# Nanobody mutations at the interface with a tetracyclin repressor-like protein

The target was the Tetracyclin repressor-like C-terminal group 31 domain-containing protein from Actinomycetes.

Target sequence: MLDAVVERFSERERRNWEEIAVRSAPRTADELALAMTLFAHEATTTHRTLTLARYAILVESGTQPALRARLLATGAQVNEWFHVWLRLAGSDDPERHAPILMNHWTGVVLHELAIPDPAFDPSEQLKALVAAIVGERVGT

Starting nanobody, numbered sequentially along the chain: QVQLQESGGGLVQAGGSLRLSCAASGNPISNLAIGWYRQAPGKEREFVAAISRRGTLFYADSVKGRFTISRDNAKNTVYLQMNSLKPEDTAVYYCASLGEGYWGQGTQVTVSS

Folding the sequences together gives this model.
């Protein structure tokens, strides 16, 4: 029963990411930072219940191998989409850059879910981080 | 329900300036992240500039240093100041509320040589 719920949740999460990715494919560092900001806003507002459920399932997966395996498969597909976006936005090493950005993004979202801030807007910090990673390449 | 209306488009010579306005109704502009997009005939819509809810500014590389986005909360309006215009800037310009997905109807900008 729990396995079936996790499967349906993982499939819905996958479709949600794909829908967002198709809406606005970033072509620059600023566009990528903007997209990540919008994802964080949606994850903590419009999709708050889904995001909370995702983190609850992640915590539970530590003791359930089948649940863990399914979450890893979904994460791998999302990671592949993010690598494409990073390359389009100007990254010369998406494999190194993706975990830096995604770990920071996850921390930002988790913190907002745990301690909501009515003025939540991570755009300045995301812009600075993306620029530091992909915006440094000026003919070096 | 958010409604957005663009204005300020027109014909301008290369090197000239133009200011576009995006007036919002149905929600305070301070609660919205607003973006400008443009679409030339036969091309896909492309990002131009955006301003977040807290005022963080984003620009496409092709317009950095020439275009400035700003917000006036009292007038419930976002502006796009376009300087040093080039023929390549010719397009229909749209404003959008990025999180909510509402779009204006567009305003034509034509830059002649």
């Amino acid at each position: 029963m729990l396995d079936a719920v996790v499967e349906r949740f993982s499939e819905r999460e996958r479709r949600n990411w794909e829908e967002i990715a198709v809406r606005s494919a970033p072509r620059t560092a600023d566009e990528l930072a903007l997209a990540m900001t919008l994802f964080a806003h949606e994850a903590t507002t419009t999709h708050r219940t889904l995001t909370l459920a995702r983190y609850a399932i992640l915590v539970e997966s530590g003791t359930q191998p089948a649940l863990r395996a399914r979450l890893l498969a979904t994460g791998a597909q999302v990671n592949e989409w993010f690598h494409v976006w990073l390359r389009l936005a100007g990254s010369d090493d998406p494999e190194r850059h993706a975990p830096i950005l995604m770990n920071h993004w996850t921390g930002v979202v988790l913190h907002e879910l745990a301690i909501p801030d009515p003025a939540f807007d991570p755009s300045e910090q995301l812009k600075a981080l993306v620029a530091a990673i992909v915006g440094e390449r000026v003919g070096t | 329900q958010v409604q957005l209306q663009e204005s300020g488009g027109g014909l301008v010579q290369a090197g000239g300036s133009l200011r576009l306005s995006c007036a919002a109704s149905g929600n305070p502009i301070s609660n919205l992240a607003i973006g400008w997009y443009r679409q030339a005939p036969g091309k896909e819509r492309e990002f131009v500039a955006a301003i977040s809810r807290r005022g963080t500014l984003f620009y496409a590389d092709s317009v950095k240093g020439r275009f400035t986005i700003s917000r006036d909360n009292a007038k419930n309006t976002v502006y796009l100041q376009m300087n040093s215009l080039k023929p390549e800037d010719t397009a229909v310009y749209y404003c959008a509320s990025l999180g909510e997905g509402y779009w204006g109807q567009g305003t034509q900008v034509t830059v002649s040589s």

All structures and binding effects described here were predicted by computation, and none was measured.

## The hydrophobic patch and neighbouring CDR2 residues

The first candidate changed binder phenylalanine 58 to arginine and leucine 98 to tryptophan. Phe58, in CDR2, lay against target Asp30, Ala33, Leu34, Ser123 and Lys127, and Leu98, in CDR3, against target Leu34 and Leu38. The model indicated severely impaired binding, so the starting design remained the baseline. No reliable complex emerged, perhaps because this largely nonpolar patch could not accept the charge or the added bulk.

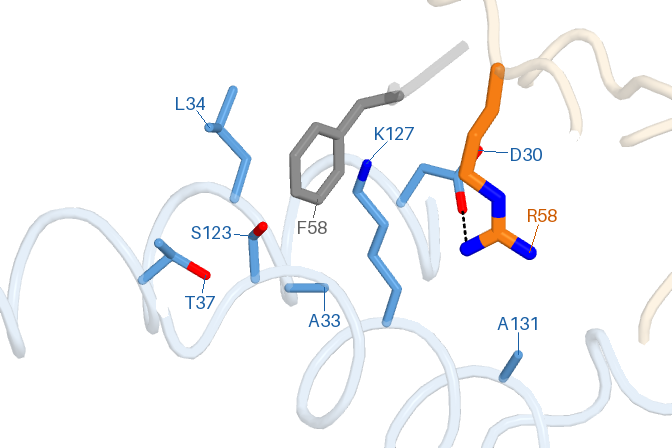
Phenylalanine 58 to arginine near target Asp30, Leu34 and Lys127, with the old side chain gray, the new one orange and target residues blue. Each close-up shows one of several predicted models, with close polar atoms joined by dashes; the description keeps to bonds found in a majority of the models.

Arginine 53 to lysine was paired with phenylalanine 58 to isoleucine. Arg53 had rested on and hydrogen-bonded to target His41, while Phe58 covered target Leu34. With these mutations, predicted association seemed to deteriorate sharply. The binding geometry was uncertain, but isoleucine may have been a poor substitute for a broad, flat ring.

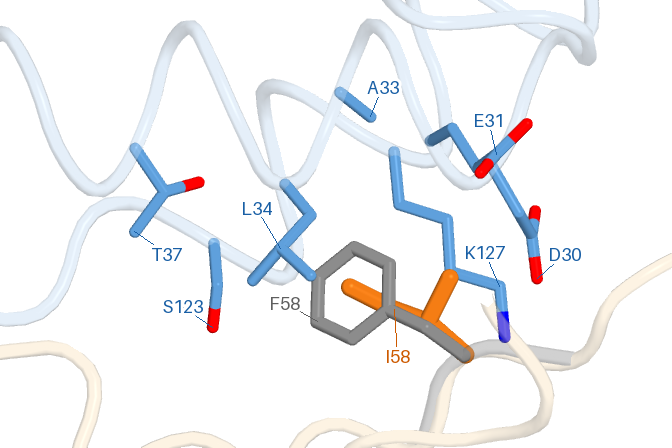
Phenylalanine 58 to isoleucine, overlaid on the baseline pose, near target Ala33 and Leu34.

Serine 52 to lysine accompanied glycine 55 to alanine. Ser52 had hydrogen-bonded to target Asp121 and Ser123, and Gly55 grazed Asp121. This candidate was predicted to underperform the baseline by far. It could not be placed reliably; lost hydroxyl bonds or a loop shape that needs glycine could explain this.

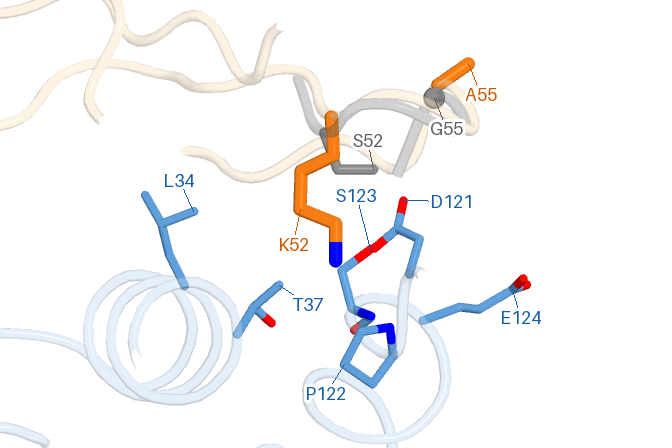
Serine 52 to lysine and glycine 55 to alanine, overlaid on the baseline pose, near target Asp121 and Ser123.

In CDR3, leucine 98 to isoleucine was combined with glycine 99 to alanine. Leu98 had met target Leu34 and Leu38, while Gly99 brushed target Leu38 and Glu42. Model output showed greatly impaired binding. No dependable pose resulted, possibly because isoleucine branches too near the backbone to fit as leucine did.

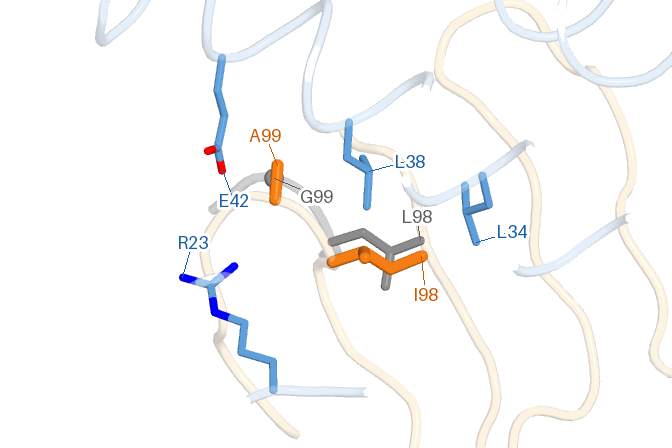
Leucine 98 to isoleucine and glycine 99 to alanine near target Leu34, Leu38 and Glu42.

The next candidate changed threonine 56 to glutamine and leucine 57 to proline. Thr56 had hydrogen-bonded to target Ser123, and the Leu57 backbone to target Lys127. Modelled association appeared much weaker. The complex was poorly defined; proline may have distorted the backbone, or glutamine may have overshot threonine's partner.

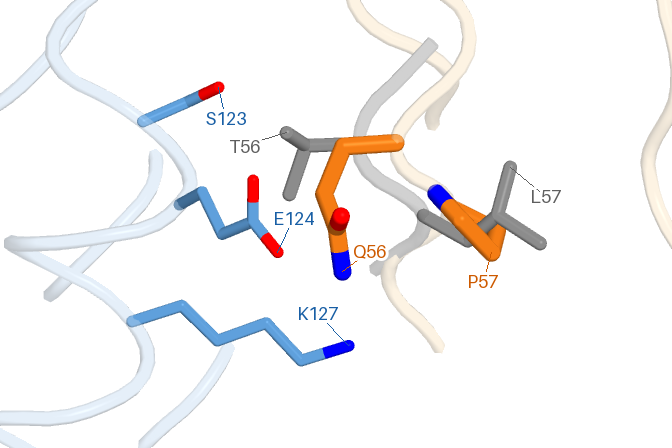
Threonine 56 to glutamine and leucine 57 to proline, overlaid on the baseline pose, near target Ser123 and Lys127.

Leucine 57 to asparagine and phenylalanine 58 to alanine altered neighbours that both touched target Lys127. In the prediction, the pair fell far behind the baseline. No trustworthy pose was found, plausibly because alanine left the space over target Ala33 and Leu34 unfilled.

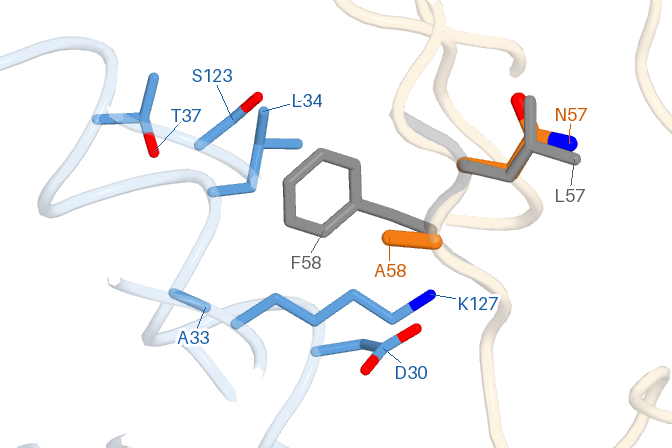
Leucine 57 to asparagine and phenylalanine 58 to alanine, overlaid on the baseline pose, near target Leu34 and Lys127.

## Around target His41, Asp121 and Lys127

Arginine 54 to lysine was introduced with glycine 99 to asparagine. Arg54 had lain against and hydrogen-bonded to target loop residues Ala119 and Asp121, whereas Gly99 scarcely reached the target. The model reported improved binding, and both mutations entered the baseline. Lys54 preserved arginine's contacts and Asn99 settled against target His41, while binder Arg53 moved its hydrogen bond from His41 to the backbone of target Pro118. The added CDR3 contact may have helped, although neither mutation was tested alone.

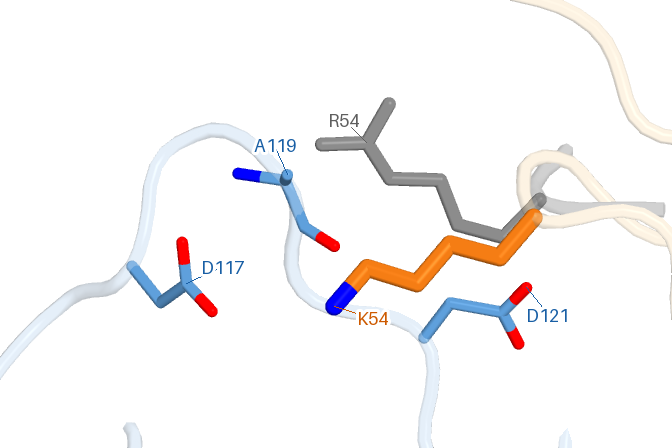
Arginine 54 to lysine near target Asp117, Ala119 and Asp121.

Isoleucine 34 to valine, in CDR1, came with leucine 57 to threonine. Binder Ile34 had no persistent target contact, and Leu57 bonded to target Lys127 through its backbone. Predicted association seemed to improve greatly, and both mutations were carried forward. Val34 also stayed off the target, and Thr57 kept the backbone bond. Binder Arg53 left target Pro118 to lie against Ala119 and Asp121. These contacts hardly explained so large a gain, which may have reflected better support of the binding loops.

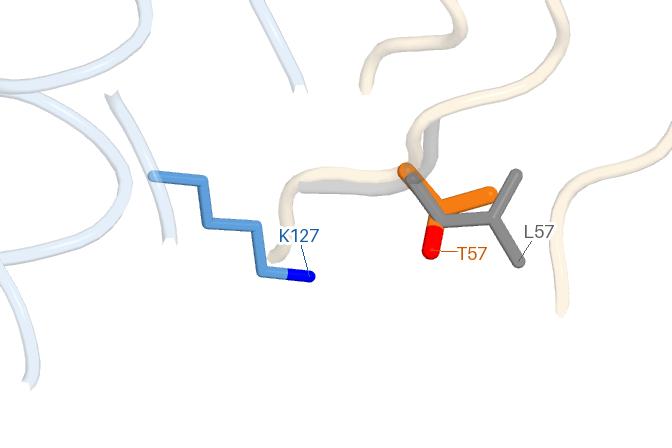
Leucine 57 to threonine beside target Lys127.

Serine 52 to tyrosine, made alone, replaced the hydrogen-bonding partner of target Asp121 and Ser123. The candidate roughly matched the baseline in the prediction and was not retained. Tyr52 lay against target Thr37, Asp121 and Ser123 without serine's bonds, and binder Arg53 lost contacts with the target loop. New packing presumably offset those losses, so size alone was unlikely to explain the earlier result with lysine.

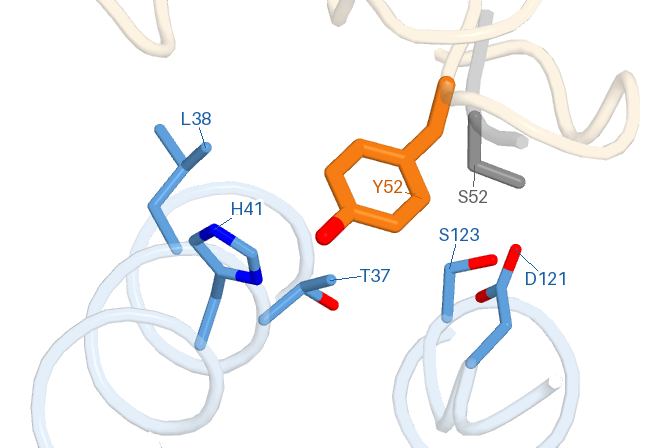
Serine 52 to tyrosine near target Thr37, Asp121 and Ser123.

Lysine 54 to alanine was paired with phenylalanine 58 to tyrosine. Lys54 had touched target Ala119 and Asp121, and Phe58 spanned the helices bearing target Leu34 and Lys127. The model returned strongly impaired binding. With no reliable structure, lost lysine packing and a poorly accommodated tyrosine hydroxyl both remained possible causes.

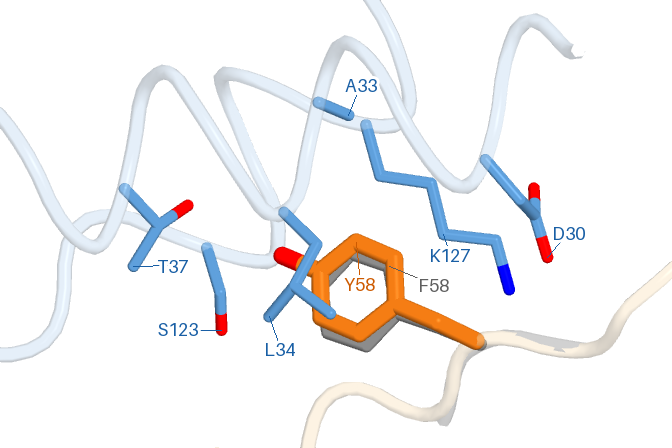
Phenylalanine 58 to tyrosine, overlaid on the baseline pose, near target Ala33, Leu34 and Ser123.

Another candidate combined leucine 98 to isoleucine with asparagine 99 to arginine. Leu98 had covered target Leu34 and Leu38, and Asn99 by now hydrogen-bonded to target His41. Computed association appeared to deteriorate steeply. The pose was unresolved, as with the earlier Ile98 candidate, which cast suspicion on isoleucine without clearing the long, charged arginine.

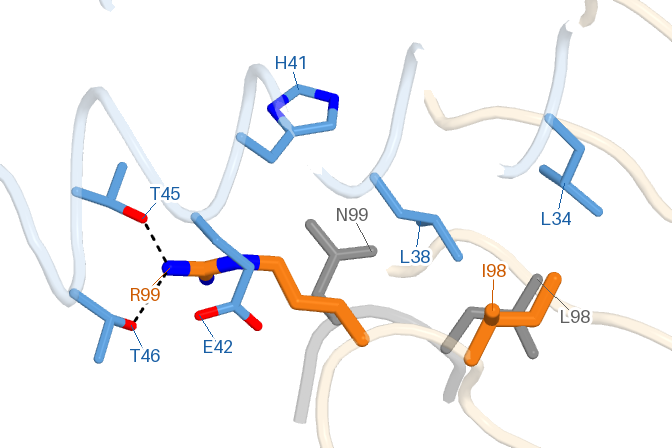
Leucine 98 to isoleucine and asparagine 99 to arginine near target Leu34, Leu38 and His41.

Arginine 53 to asparagine accompanied threonine 56 to valine. Arg53 had engaged target Ala119, Phe120 and Asp121; Thr56 hydrogen-bonded to target Ser123 and the Glu124 backbone and touched Lys127. The pair was predicted to underperform the baseline. The binder adopted a different pose, with Asn53 bonding to target Thr45 and Thr46 and Val56 resting on target His41. Valine lacks threonine's hydroxyl, which may have helped hold the original orientation.

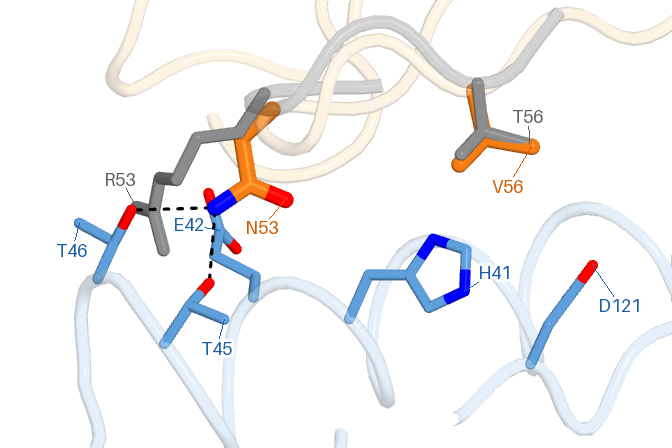
Arginine 53 to asparagine and threonine 56 to valine near target His41, Thr45 and Thr46, with the old binder overlaid on the new pose.

## The target helices and the binder loops around them

Tyrosine 59 to valine was combined with leucine 98 to threonine. The Tyr59 backbone had hydrogen-bonded to target Asp30, and Leu98 bridged target Leu34 and Leu38. Model output indicated heavily impaired binding. Val59 only skimmed Asp30, Thr98 reached Leu38 but not Leu34, and binder Arg53 traded packing against target Asp121 for a bond to the Pro118 backbone. The shorter, polar threonine probably covered the leucines poorly, though either mutation could have contributed.

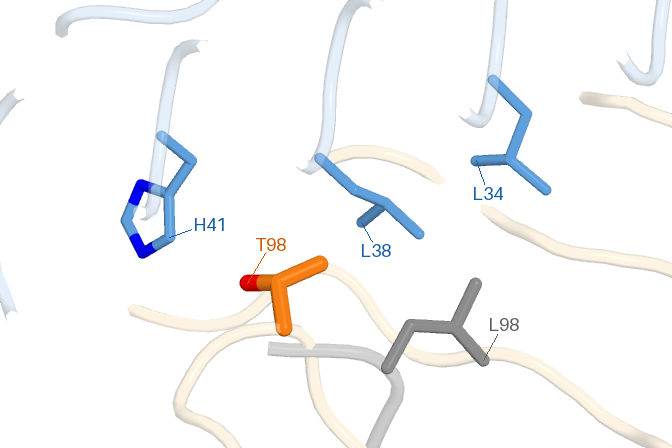
Leucine 98 to threonine near target Leu34, Leu38 and His41.

Phenylalanine 58 to glycine and tyrosine 59 to lysine replaced adjacent residues that both contacted target Asp30. Predicted association seemed to weaken drastically. No credible pose remained; glycine would be expected to remove the ring's packing and loosen the backbone.

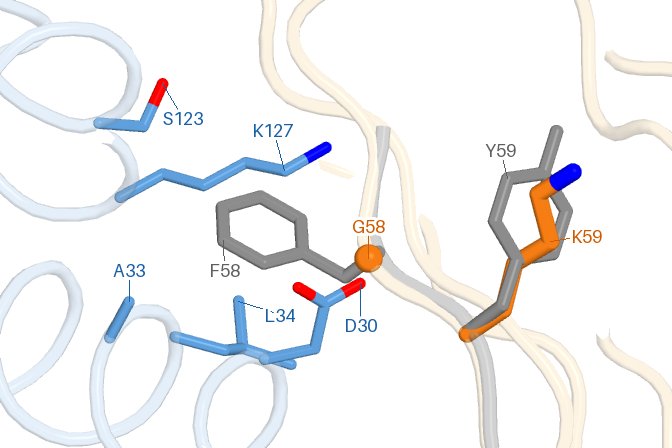
Phenylalanine 58 to glycine and tyrosine 59 to lysine, overlaid on the baseline pose, near target Asp30 and Leu34.

Threonine 56 to histidine, made alone, changed the residue nestled against target Ser123, Glu124 and Lys127. The candidate stood far below the baseline in the prediction. Its placement was uncertain, suggesting that an imidazole ring could not reproduce the close fit and hydrogen bonds of the small threonine.

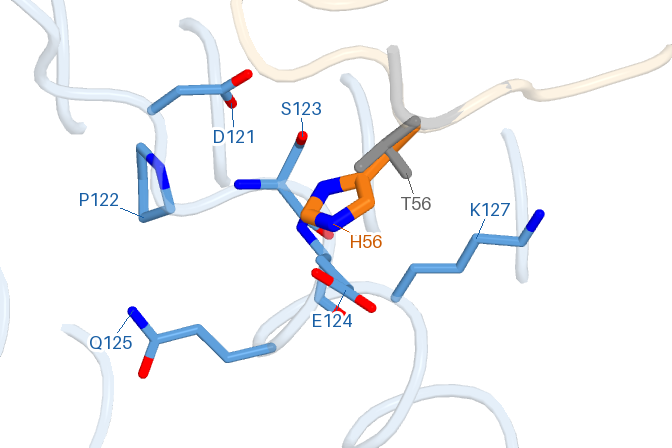
Threonine 56 to histidine, overlaid on the baseline pose, near target Ser123, Glu124 and Lys127.

Leucine 32 to phenylalanine altered a CDR1 residue with no lasting target contact. The model showed improved binding, and the mutation joined the baseline. Phe32 made no steady contact either, but binder Arg53 shifted from the target loop back to His41, and binder Asn99 gained a hydrogen bond to the backbone of target Leu38. The ring probably acted indirectly by repositioning nearby loops.

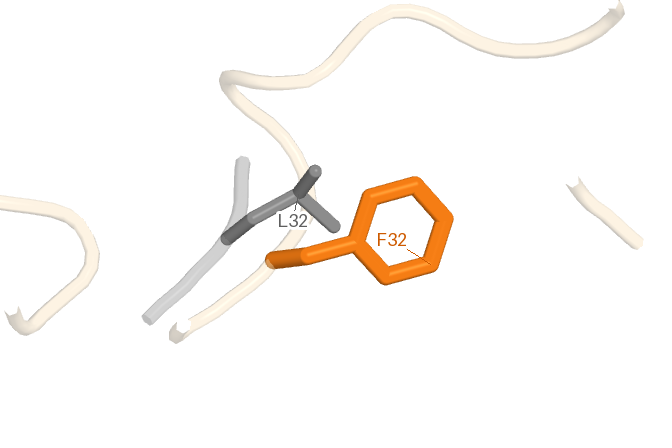
Leucine 32 to phenylalanine, with no target residue close enough to be drawn.

Phenylalanine 58 to histidine came with asparagine 99 to histidine. Phe58 had occupied the patch around target Leu34, while Asn99 lay against target Leu38 and His41. With both mutations, modelled association seemed to deteriorate severely. No dependable complex was obtained; histidine may have been too polar at position 58 or too bulky at 99.

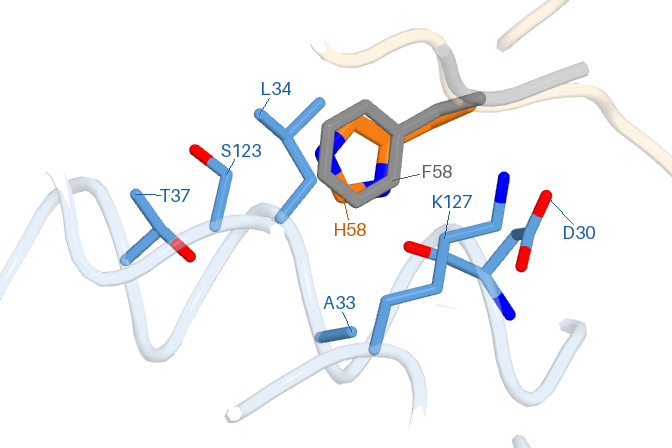
Phenylalanine 58 to histidine near target Ala33, Leu34 and Lys127.

Leucine 98 to valine, made alone, shortened the side chain touching target Leu34 and Leu38. It was predicted to underperform the baseline by a wide margin. Val98 reached only Leu38, binder Arg53 left target His41 for Pro118, and binder Asn99 lost its bond to Leu38. Hydrophobic character was apparently insufficient without leucine's reach and shape.

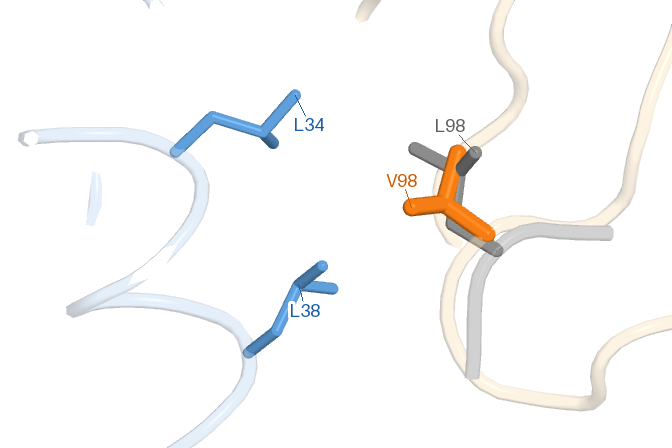
Leucine 98 to valine near target Leu34 and Leu38.

## The interface as a whole

The best design carried leucine 32 to phenylalanine, isoleucine 34 to valine, arginine 54 to lysine, leucine 57 to threonine and glycine 99 to asparagine. It was predicted to bind far better than the starting nanobody, with a confidently modelled interface.

Final sequence: QVQLQESGGGLVQAGGSLRLSCAASGNPISNFAVGWYRQAPGKEREFVAAISRKGTTFYADSVKGRFTISRDNAKNTVYLQMNSLKPEDTAVYYCASLNEGYWGQGTQVTVSS

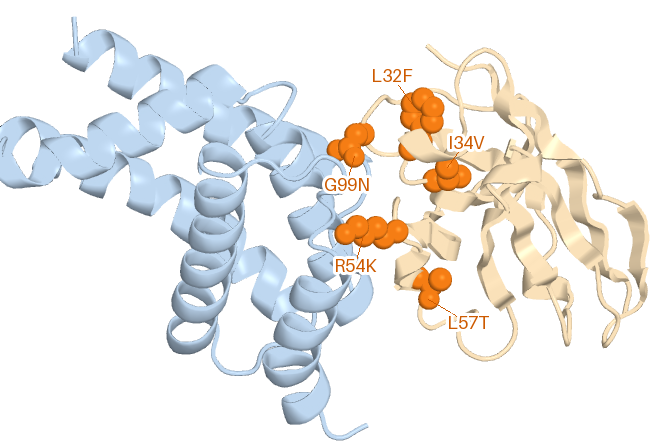
The final complex, with the target pale blue, the binder pale orange and side chains that differ from the start as orange spheres.

The predictions favored a hydrophobic centre over target Leu34 and Leu38, formed by binder Phe58 and Leu98 with Phe47 and Ala50. Every candidate replacing Phe58 or Leu98 fared far worse, although only valine at 98 was tested alone.

Around that centre, they favored polar residues: a small hydroxyl-bearing Thr56 at target Ser123, a compact Asn99 amide at target Leu38 and His41, and long, basic Arg53 and Lys54 at target His41 and the Ala119 to Asp121 loop. Position 52 accepted either serine's hydrogen bonds or tyrosine's packing. The backbones of binder Thr57 and Tyr59 bonded to target Lys127 and Asp30, respectively, and binder Lys64 formed a salt bridge with Asp30.

Predicted gains came from keeping this arrangement while adjusting its edges and the supporting CDR1 residues. The predictions argued against replacing the Phe58 ring, changing the length or branching of Leu98, or enlarging Thr56 or removing its hydroxyl.